# A minibinder against a DUF192 protein

The target is a DUF192 domain-containing protein from a Gemmatimonadota bacterium. Its binding site consists mostly of loops, where aromatic side chains sit among charged ones.

Target sequence: MKLLVFLLAAAAAFPFAKPNAEVRLDSGGPANSVTAATEATALVIFRGDTVRAEVANTPETRGQGLMFRDAVPDGTGMLFVFDREAQRSFWMQNTFVALDVAWIDRNFVIVDIQQMEPETTDIHDGARPAMYALEVRQGWFAEKDIRVGDRCELIFSP

The binder has 65 residues in three helices, with a long loop after the first.

Starting sequence: EDLEELLDYYMSNDLSSDDDGESPEDRKERIEEMKKEYEELKKEYPEEVEEFKKEKREKQKKKKK

In silico complex, binder last:
Amino acid sequence: MKLLVFLLAAAAAFPFAKPNAEVRLDSGGPANSVTAATEATALVIFRGDTVRAEVANTPETRGQGLMFRDAVPDGTGMLFVFDREAQRSFWMQNTFVALDVAWIDRNFVIVDIQQMEPETTDIHDGARPAMYALEVRQGWFAEKDIRVGDRCELIFSP
Amino acid sequence: EDLEELLDYYMSNDLSSDDDGESPEDRKERIEEMKKEYEELKKEYPEEVEEFKKEKREKQKKKKK
Repeated sequence: MKLLVFLLAAAAAFPFAKPNAEVRLDSGGPANSVTAATEATALVIFRGDTVRAEVANTPETRGQGLMFRDAVPDGTGMLFVFDREAQRSFWMQNTFVALDVAWIDRNFVIVDIQQMEPETTDIHDGARPAMYALEVRQGWFAEKDIRVGDRCELIFSP
Repeated sequence: EDLEELLDYYMSNDLSSDDDGESPEDRKERIEEMKKEYEELKKEYPEEVEEFKKEKREKQKKKKK
């Protein structure tokens, strides 16, 4: 957790000086500490349906998400990977594709699904703590009958 | 420090906190501050912000196309 609340606070509210950003370390230093993965993609499997997802497992990639994309094809999406299970919140600033998001707990169970409209700054708070979040084209979960309570399997590219 | 680092932070769509003790009210205040700071950066450095967004968009197009 210590990955850096500092980074957050320092960057903005306090023009900080210091060794920050990376504090060394971190800028990516312990990138492999929790997940140990450097992969760019993962498969998220729900029974007979699979999402080939890009992986967002750093502050930078999670912050960017699917911004500026022209489309998110069916069967693709983005899997947000966090270092611990906690409250996860998103919005759709600079995001032009309508998305659905599923919050997924550490047992790989969907605990909430919400619809997100393009270019809005409504805050989407997951209803329960999540270790992962999966964004796909709006409507895809419903079309595949994927619901809160469903379990998935995650397979990261080596 | 660096304008690009500030933009990466304030443009972020991941609003999650690294602080487990953040109350809903504190989260709301933090997010409102993020909105405010981004708007201030857009006012103060309009050309730089637009160039930053353009570069991000072009990177995304190269990655997928």

All structures and changes in binding here are computed, and none has been checked by measurement. Each round modifies the incumbent, the best design so far, and replacements carry forward only when they improve on it.

## The long loop and the outer helices

Round 1. Should D14Y go into affinity maturation? Prediction: no, it seems to undermine binding severely. In the binder's loop, Asp14 forms a salt bridge with target Arg62 and rests against target Phe82. Tyrosine yields no reliable placement, plausibly because it adds bulk and removes the charge.

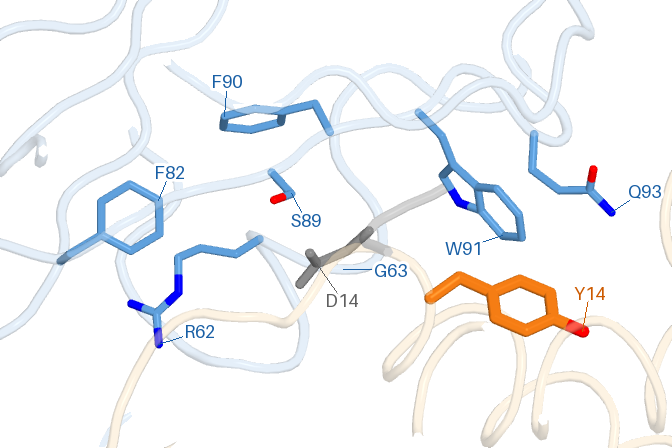
D14Y, with the old side chain gray, the new one orange, and target residues including Arg62 and Phe82 blue. Each close-up shows one of several predicted models, with close polar atoms joined by dashes; a bond that most other predictions lack is treated as absent in the text.

Round 2. Does K53T leave affinity intact? Prediction: yes, essentially intact, so the incumbent stays. The binder shifts, but threonine meets target Phe68 from the third helix as lysine did, suggesting that this contact needs no charge.

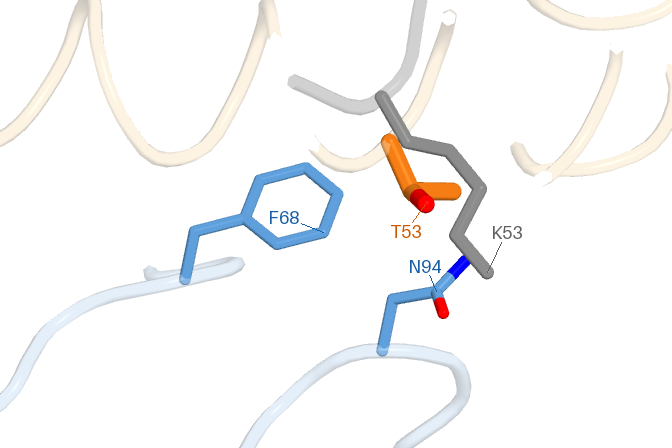
K53T beside target Phe68 and Asn94.

Round 3. Should we consider D8M/K42V a downgrade? Prediction: no, a lateral move, and neither is kept. In a shifted pose, the binder's first helix gains a contact between Met8 and target Glu60. Position 42, in its second helix, has no steady partner before or after.

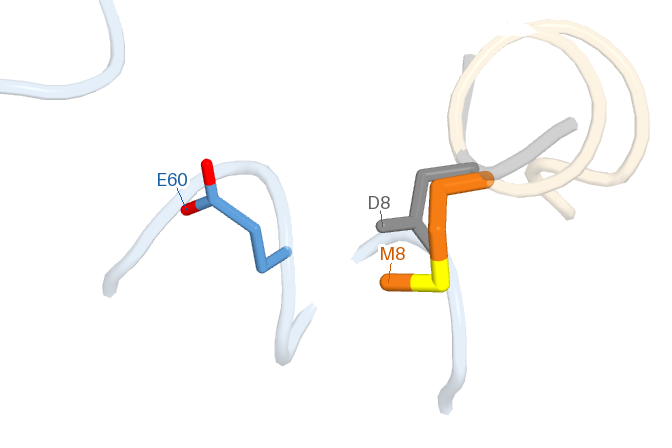
D8M beside target Glu60.

Round 4. Does K56M push affinity up or down? Prediction: up, giving a new incumbent. In the binder's third helix, Lys56 lay against target Phe68, and methionine reaches target Gln64 as well. A flexible nonpolar chain probably suits the aromatic surface better. The pose also shifts, pairing binder Arg57 with target Asp70.

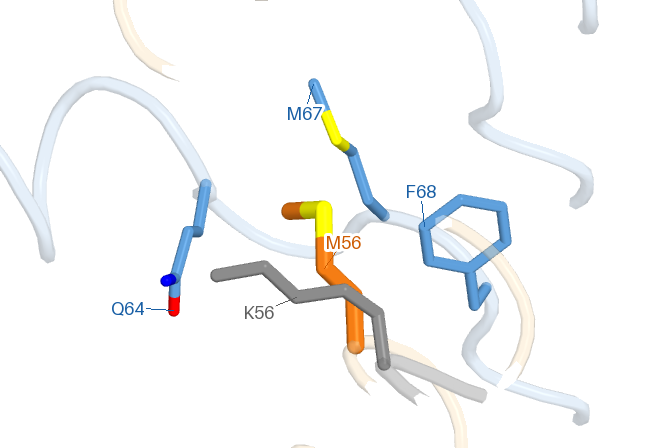
K56M among target Gln64, Met67 and Phe68.

Round 5. Does D26E/K61R make the binder stick better? Prediction: no, binding stays roughly where it was, and the incumbent stands. Both replacements preserve charge. Binder position 26, in the second helix, still lacks a steady contact, while position 61, in the third, still only grazes target Asp70.

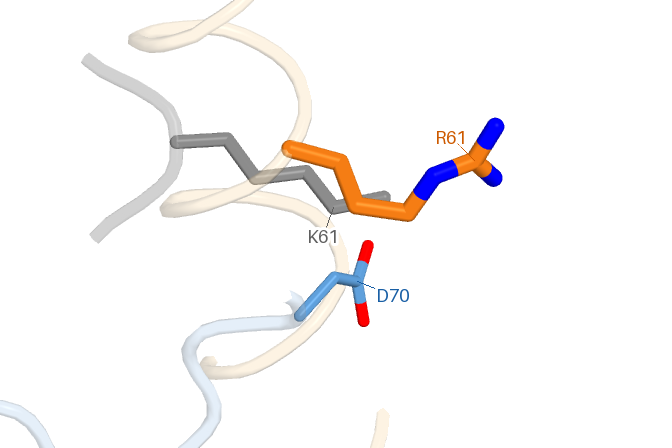
K61R near target Asp70.

## Polar positions in the loop and second helix

Round 6. Does R27D make this a weaker binder? Prediction: yes, much weaker. Binder Arg27 forms a salt bridge from the second helix to target Asp125. Aspartate would bring like charges together, which may explain why the variant cannot be placed reliably.

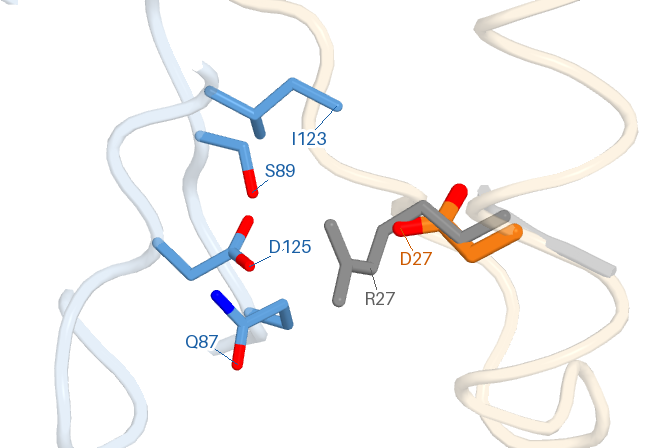
R27D laid onto the earlier pose, near target Gln87 and Asp125.

Round 7. Should D14E/D18N/R57K be taken forward? Prediction: no, it seems to weaken binding. In the binder's loop, Glu14 keeps the salt bridge to target Arg62, and Asn18 keeps the backbone hydrogen bond to target Arg84. However, binder Lys57 lacks arginine's bridge to target Asp70, and binder Leu15 leaves target Ile123. No single replacement can be blamed.

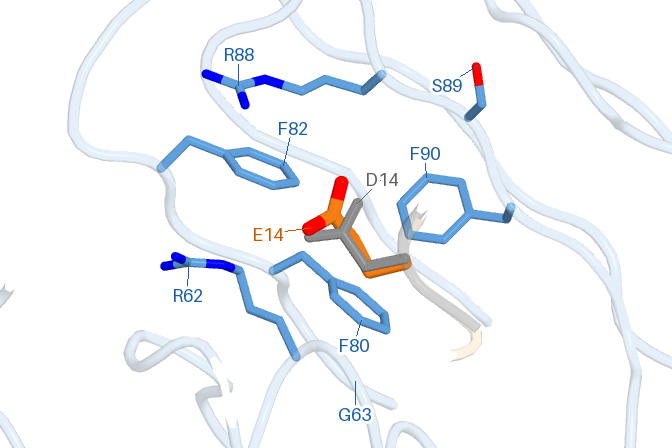
D14E among target Arg62, Phe82 and Phe90.

Round 8. Does affinity survive N13V/M56Q? Prediction: no, it drops sharply, with no dependable pose. The binder's loop residue Asn13 hydrogen-bonds to target Gly63, Trp91, Gln93 and Thr95, partly through its side chain, which valine cannot imitate. Glutamine also puts a polar group where binder Met56 met target Phe68. Either could contribute.

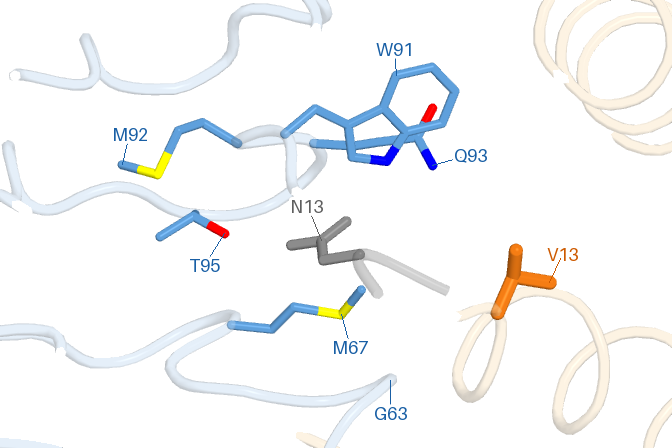
N13V laid onto the earlier pose, near target Trp91, Gln93 and Thr95.

Round 9. Is K42V alone a downgrade from the incumbent? Prediction: yes, a downgrade. Neither side chain steadily touches the target, so direct contacts do not explain it. Elsewhere, binder Tyr38 loses its hydrogen bond to target Asn94, hinting at an indirect effect.

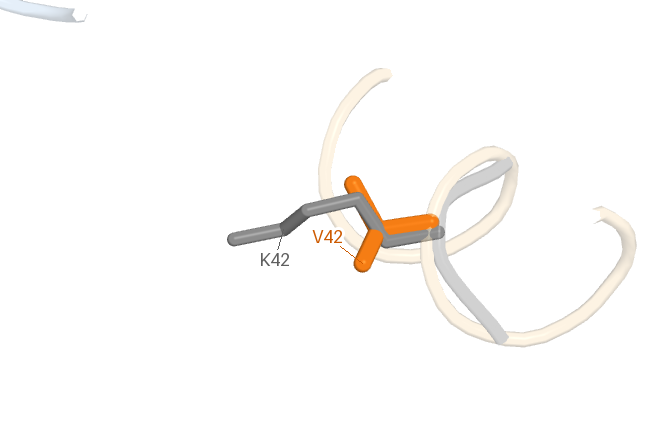
K42V, with the old binder laid onto the new pose and no target residue close enough to draw.

Round 10. Which way does N13Q/D14N/M56L move affinity? Prediction: far down, and the complex cannot be modelled with confidence. In the binder, position 13 lengthens, position 14 loses the charge that paired with target Arg62, and position 56 becomes branched beside target Phe68. Lost charge would fit round 1, but the effects cannot be separated.

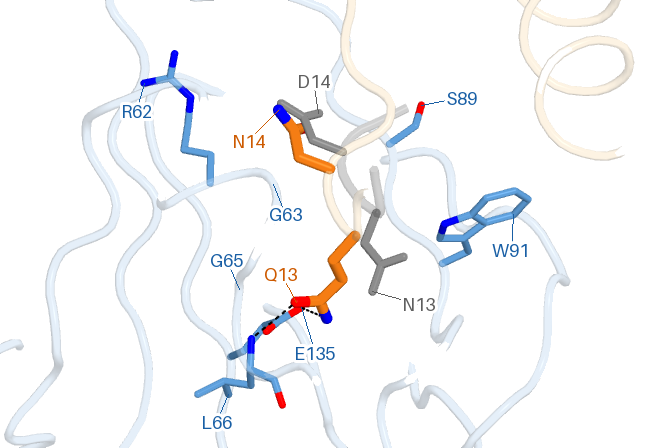
N13Q/D14N near target Arg62, Gly63 and Trp91.

## The first helix and its neighbours

Round 11. Does D8M/M11G/D20P help the binder stick? Prediction: yes, binding improves greatly, and all three enter the incumbent. Binder Asp8 had no steady partner, whereas Met8 settles against target Gln64, Met67 and Phe68. Binder Met11 had only been brushing the surface, and Gly11 makes a backbone hydrogen bond to target Trp91. In the loop, Pro20 stays against target Arg84 but gives up aspartate's salt bridge.

D8M brought no gain alongside K42V in round 3, so context may matter. Perhaps removing the side chain at binder position 11 makes room for it.

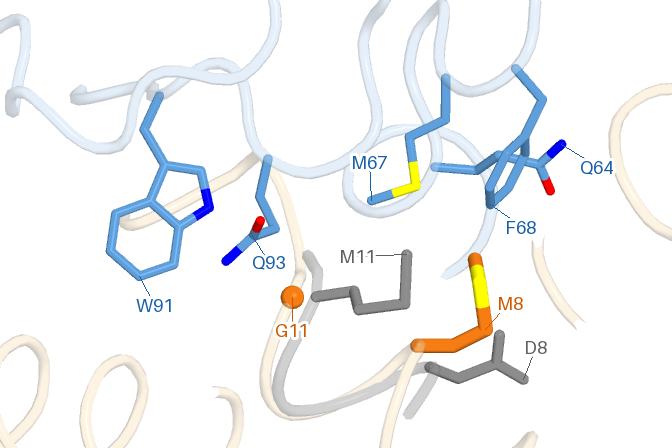
M11G/D8M near target Met67, Phe68 and Trp91, with the old binder laid onto the new pose.

Round 12. Is the binder weaker with M8Y/D26E/E33R? Prediction: yes, far weaker. Binder Tyr8 keeps target Met67 and Phe68 but loses Gln64, while the two second-helix positions have no steady contacts before or after. A rigid ring may fit less well than methionine, though the contacts hardly explain so large a fall.

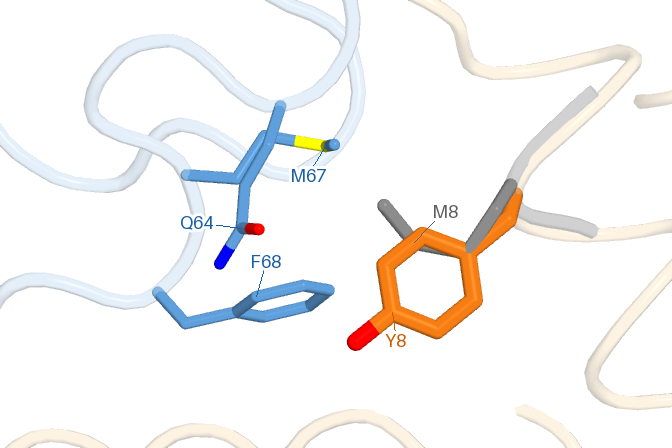
M8Y beside target Gln64, Met67 and Phe68.

Round 13. Does L6I/Y10N/S16D belong in affinity maturation? Prediction: no, it seems to damage binding badly. In the binder's first helix, Ile6 finds target Phe6 and position 10 remains peripheral. In its loop, Asp16 adds a salt bridge to target Arg88, which serine simply lay against. Yet the pose shifts, and binder Asn13 loses contacts with target Met67, Trp91 and Gln93, which may outweigh the new bridge.

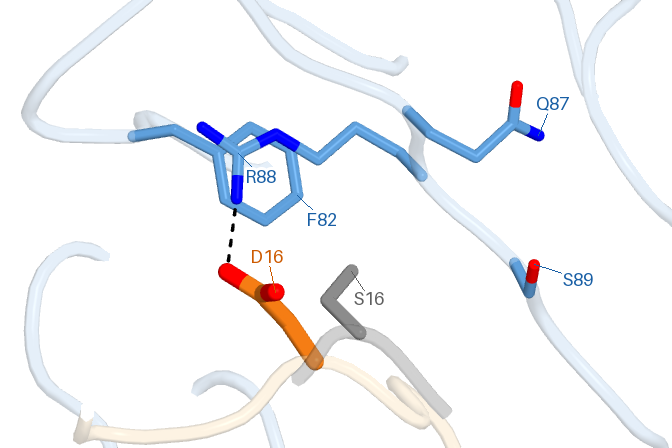
S16D near target Arg88 and Ser89.

Round 14. Does E1M/K61R leave affinity unchanged? Prediction: no, it actually increases, and both join the incumbent. Unlike Glu1, binder Met1 touches target Pro19. Binder Arg61 keeps the bridge that lysine had by now formed to target Asp70 and adds packing. As the pose shifts, binder Leu3 meets target Val23 and Leu25, and binder Leu6 also reaches that valine. These nonpolar contacts may help, but neither replacement is tested alone.

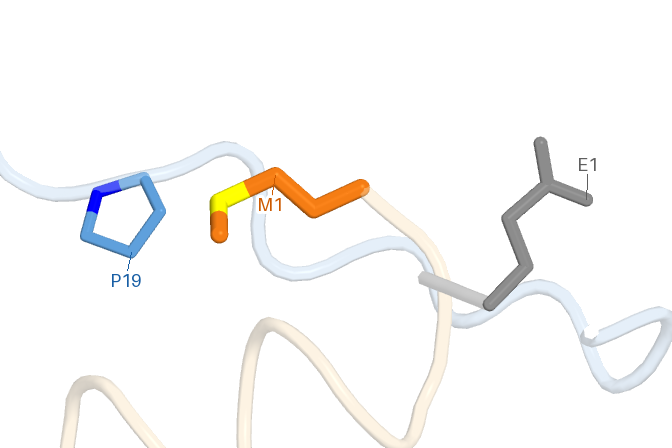
E1M beside target Pro19, with the old binder laid onto the new pose.

## Around the target's aromatic side chains

Round 15. Would you call L3F/L6F/L15F a downgrade? Prediction: yes, a large one. Binder Phe3 trades target Val23, Arg24 and Leu25 for target Phe6, and binder position 6 loses its contact. In the loop, Phe15 keeps leucine's packing partners but loses the backbone hydrogen bond to target Ser89. The larger rings may be displacing the binder.

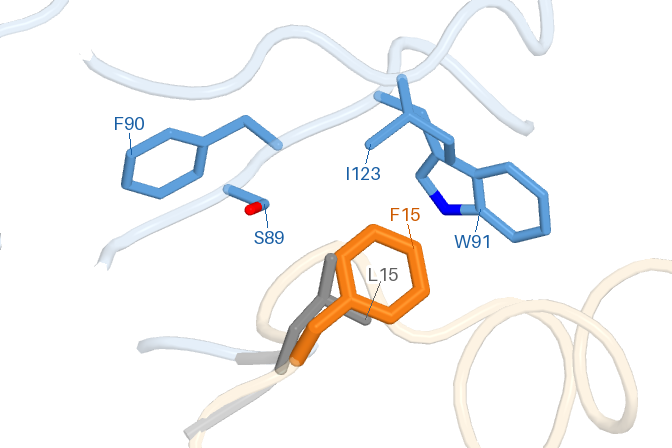
L15F among target Ser89, Phe90, Trp91 and Ile123, with the old binder laid onto the new pose.

Round 16. Does L15S send affinity up or down? Prediction: steeply down. Binder Ser15 retains the backbone bond to target Ser89 but loses leucine's packing against target Phe90, Trp91 and Ile123, and the pose shifts. This single replacement suggests that the backbone bond is insufficient without a nonpolar side chain to cover that surface.

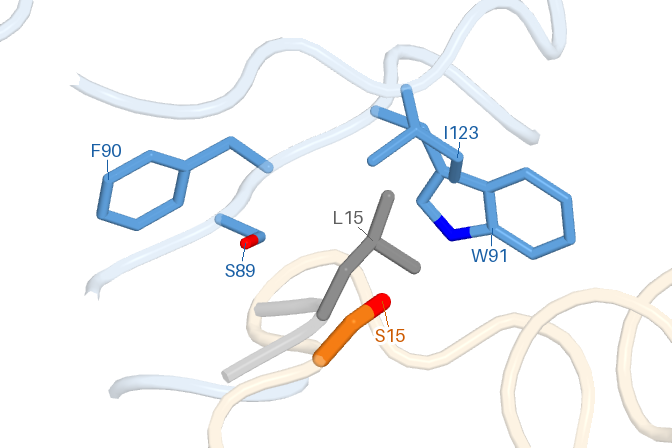
L15S among target Ser89, Phe90, Trp91 and Ile123.

Round 17. Does R57S give the binder a better grip? Prediction: no, about the same, so it is not kept. Binder Arg57 lay against target Phe68 and Phe96 and paired with Asp70, whereas serine only skims the rings. Binder Leu3 and Leu6 also lose their packing around target Val23. Both sets of contacts therefore seem dispensable here, which tempers our reading of round 14.

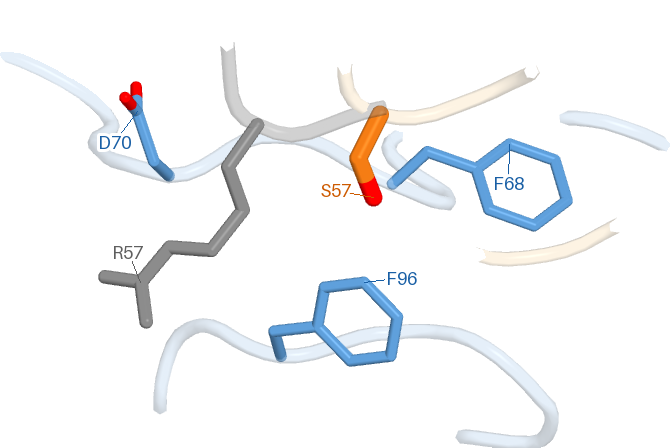
R57S near target Phe68, Asp70 and Phe96.

Round 18. Does N13Q/R27Q/Q60E weaken the binder? Prediction: yes, it is weaker. Binder Gln13 exchanges hydrogen bonds with target Gln93 and Thr95 for others with Leu66, Trp91 and Glu135. Binder Gln27 loses the bridge to target Asp125, while Glu60, in the third helix, gains one to target Arg69. The lost bridge echoes round 6, although the cause remains uncertain.

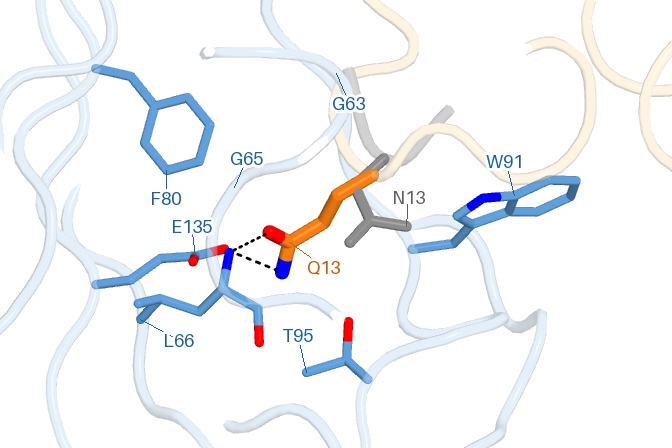
N13Q near target Leu66, Trp91, Thr95 and Glu135.

## The whole interface

The best design is the incumbent from round 14. It carries E1M/D8M/M11G/D20P/K56M/K61R and is predicted to bind far better than the start, with a confidently modelled interface.

Final sequence: MDLEELLMYYGSNDLSSDDPGESPEDRKERIEEMKKEYEELKKEYPEEVEEFKKEMREKQRKKKK

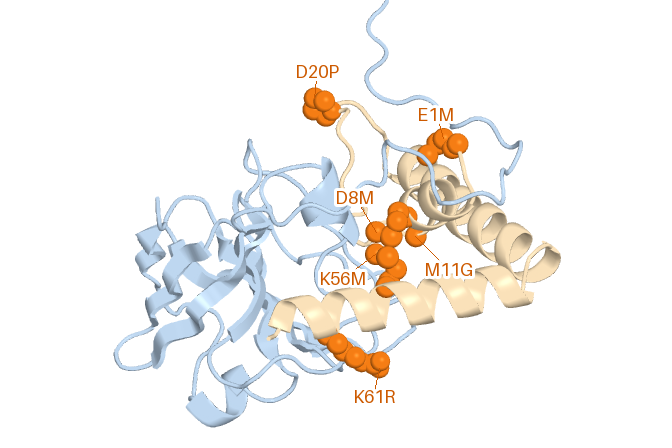
The final complex, with the target pale blue, the binder pale orange, and side chains that differ from the start as orange spheres.

What does this target want from a binder? The predictions favor a loop running along target Ser89 to Trp91, with binder Leu15 covering the nonpolar surface there. They also favor binder Asp14 opposite target Arg62, and binder Arg27 opposite target Asp125. Binder Asn13 looks worth keeping for its hydrogen bonds, although it is only ever replaced in combination.

Around target Phe68, the predictions favor flexible nonpolar side chains: methionine at binder position 56, and at position 8 in company with Gly11 and Pro20. Binder Met1 and Arg61 are favored as a pair, while positions 53 and 57 tolerate small polar residues.

The clearest things to avoid in the binder are tyrosine at 14, serine at 15 and a negative charge at 27, along with exchanging the interface leucines together for phenylalanine. An added salt bridge is no assurance of better predicted binding when established contacts are lost with it.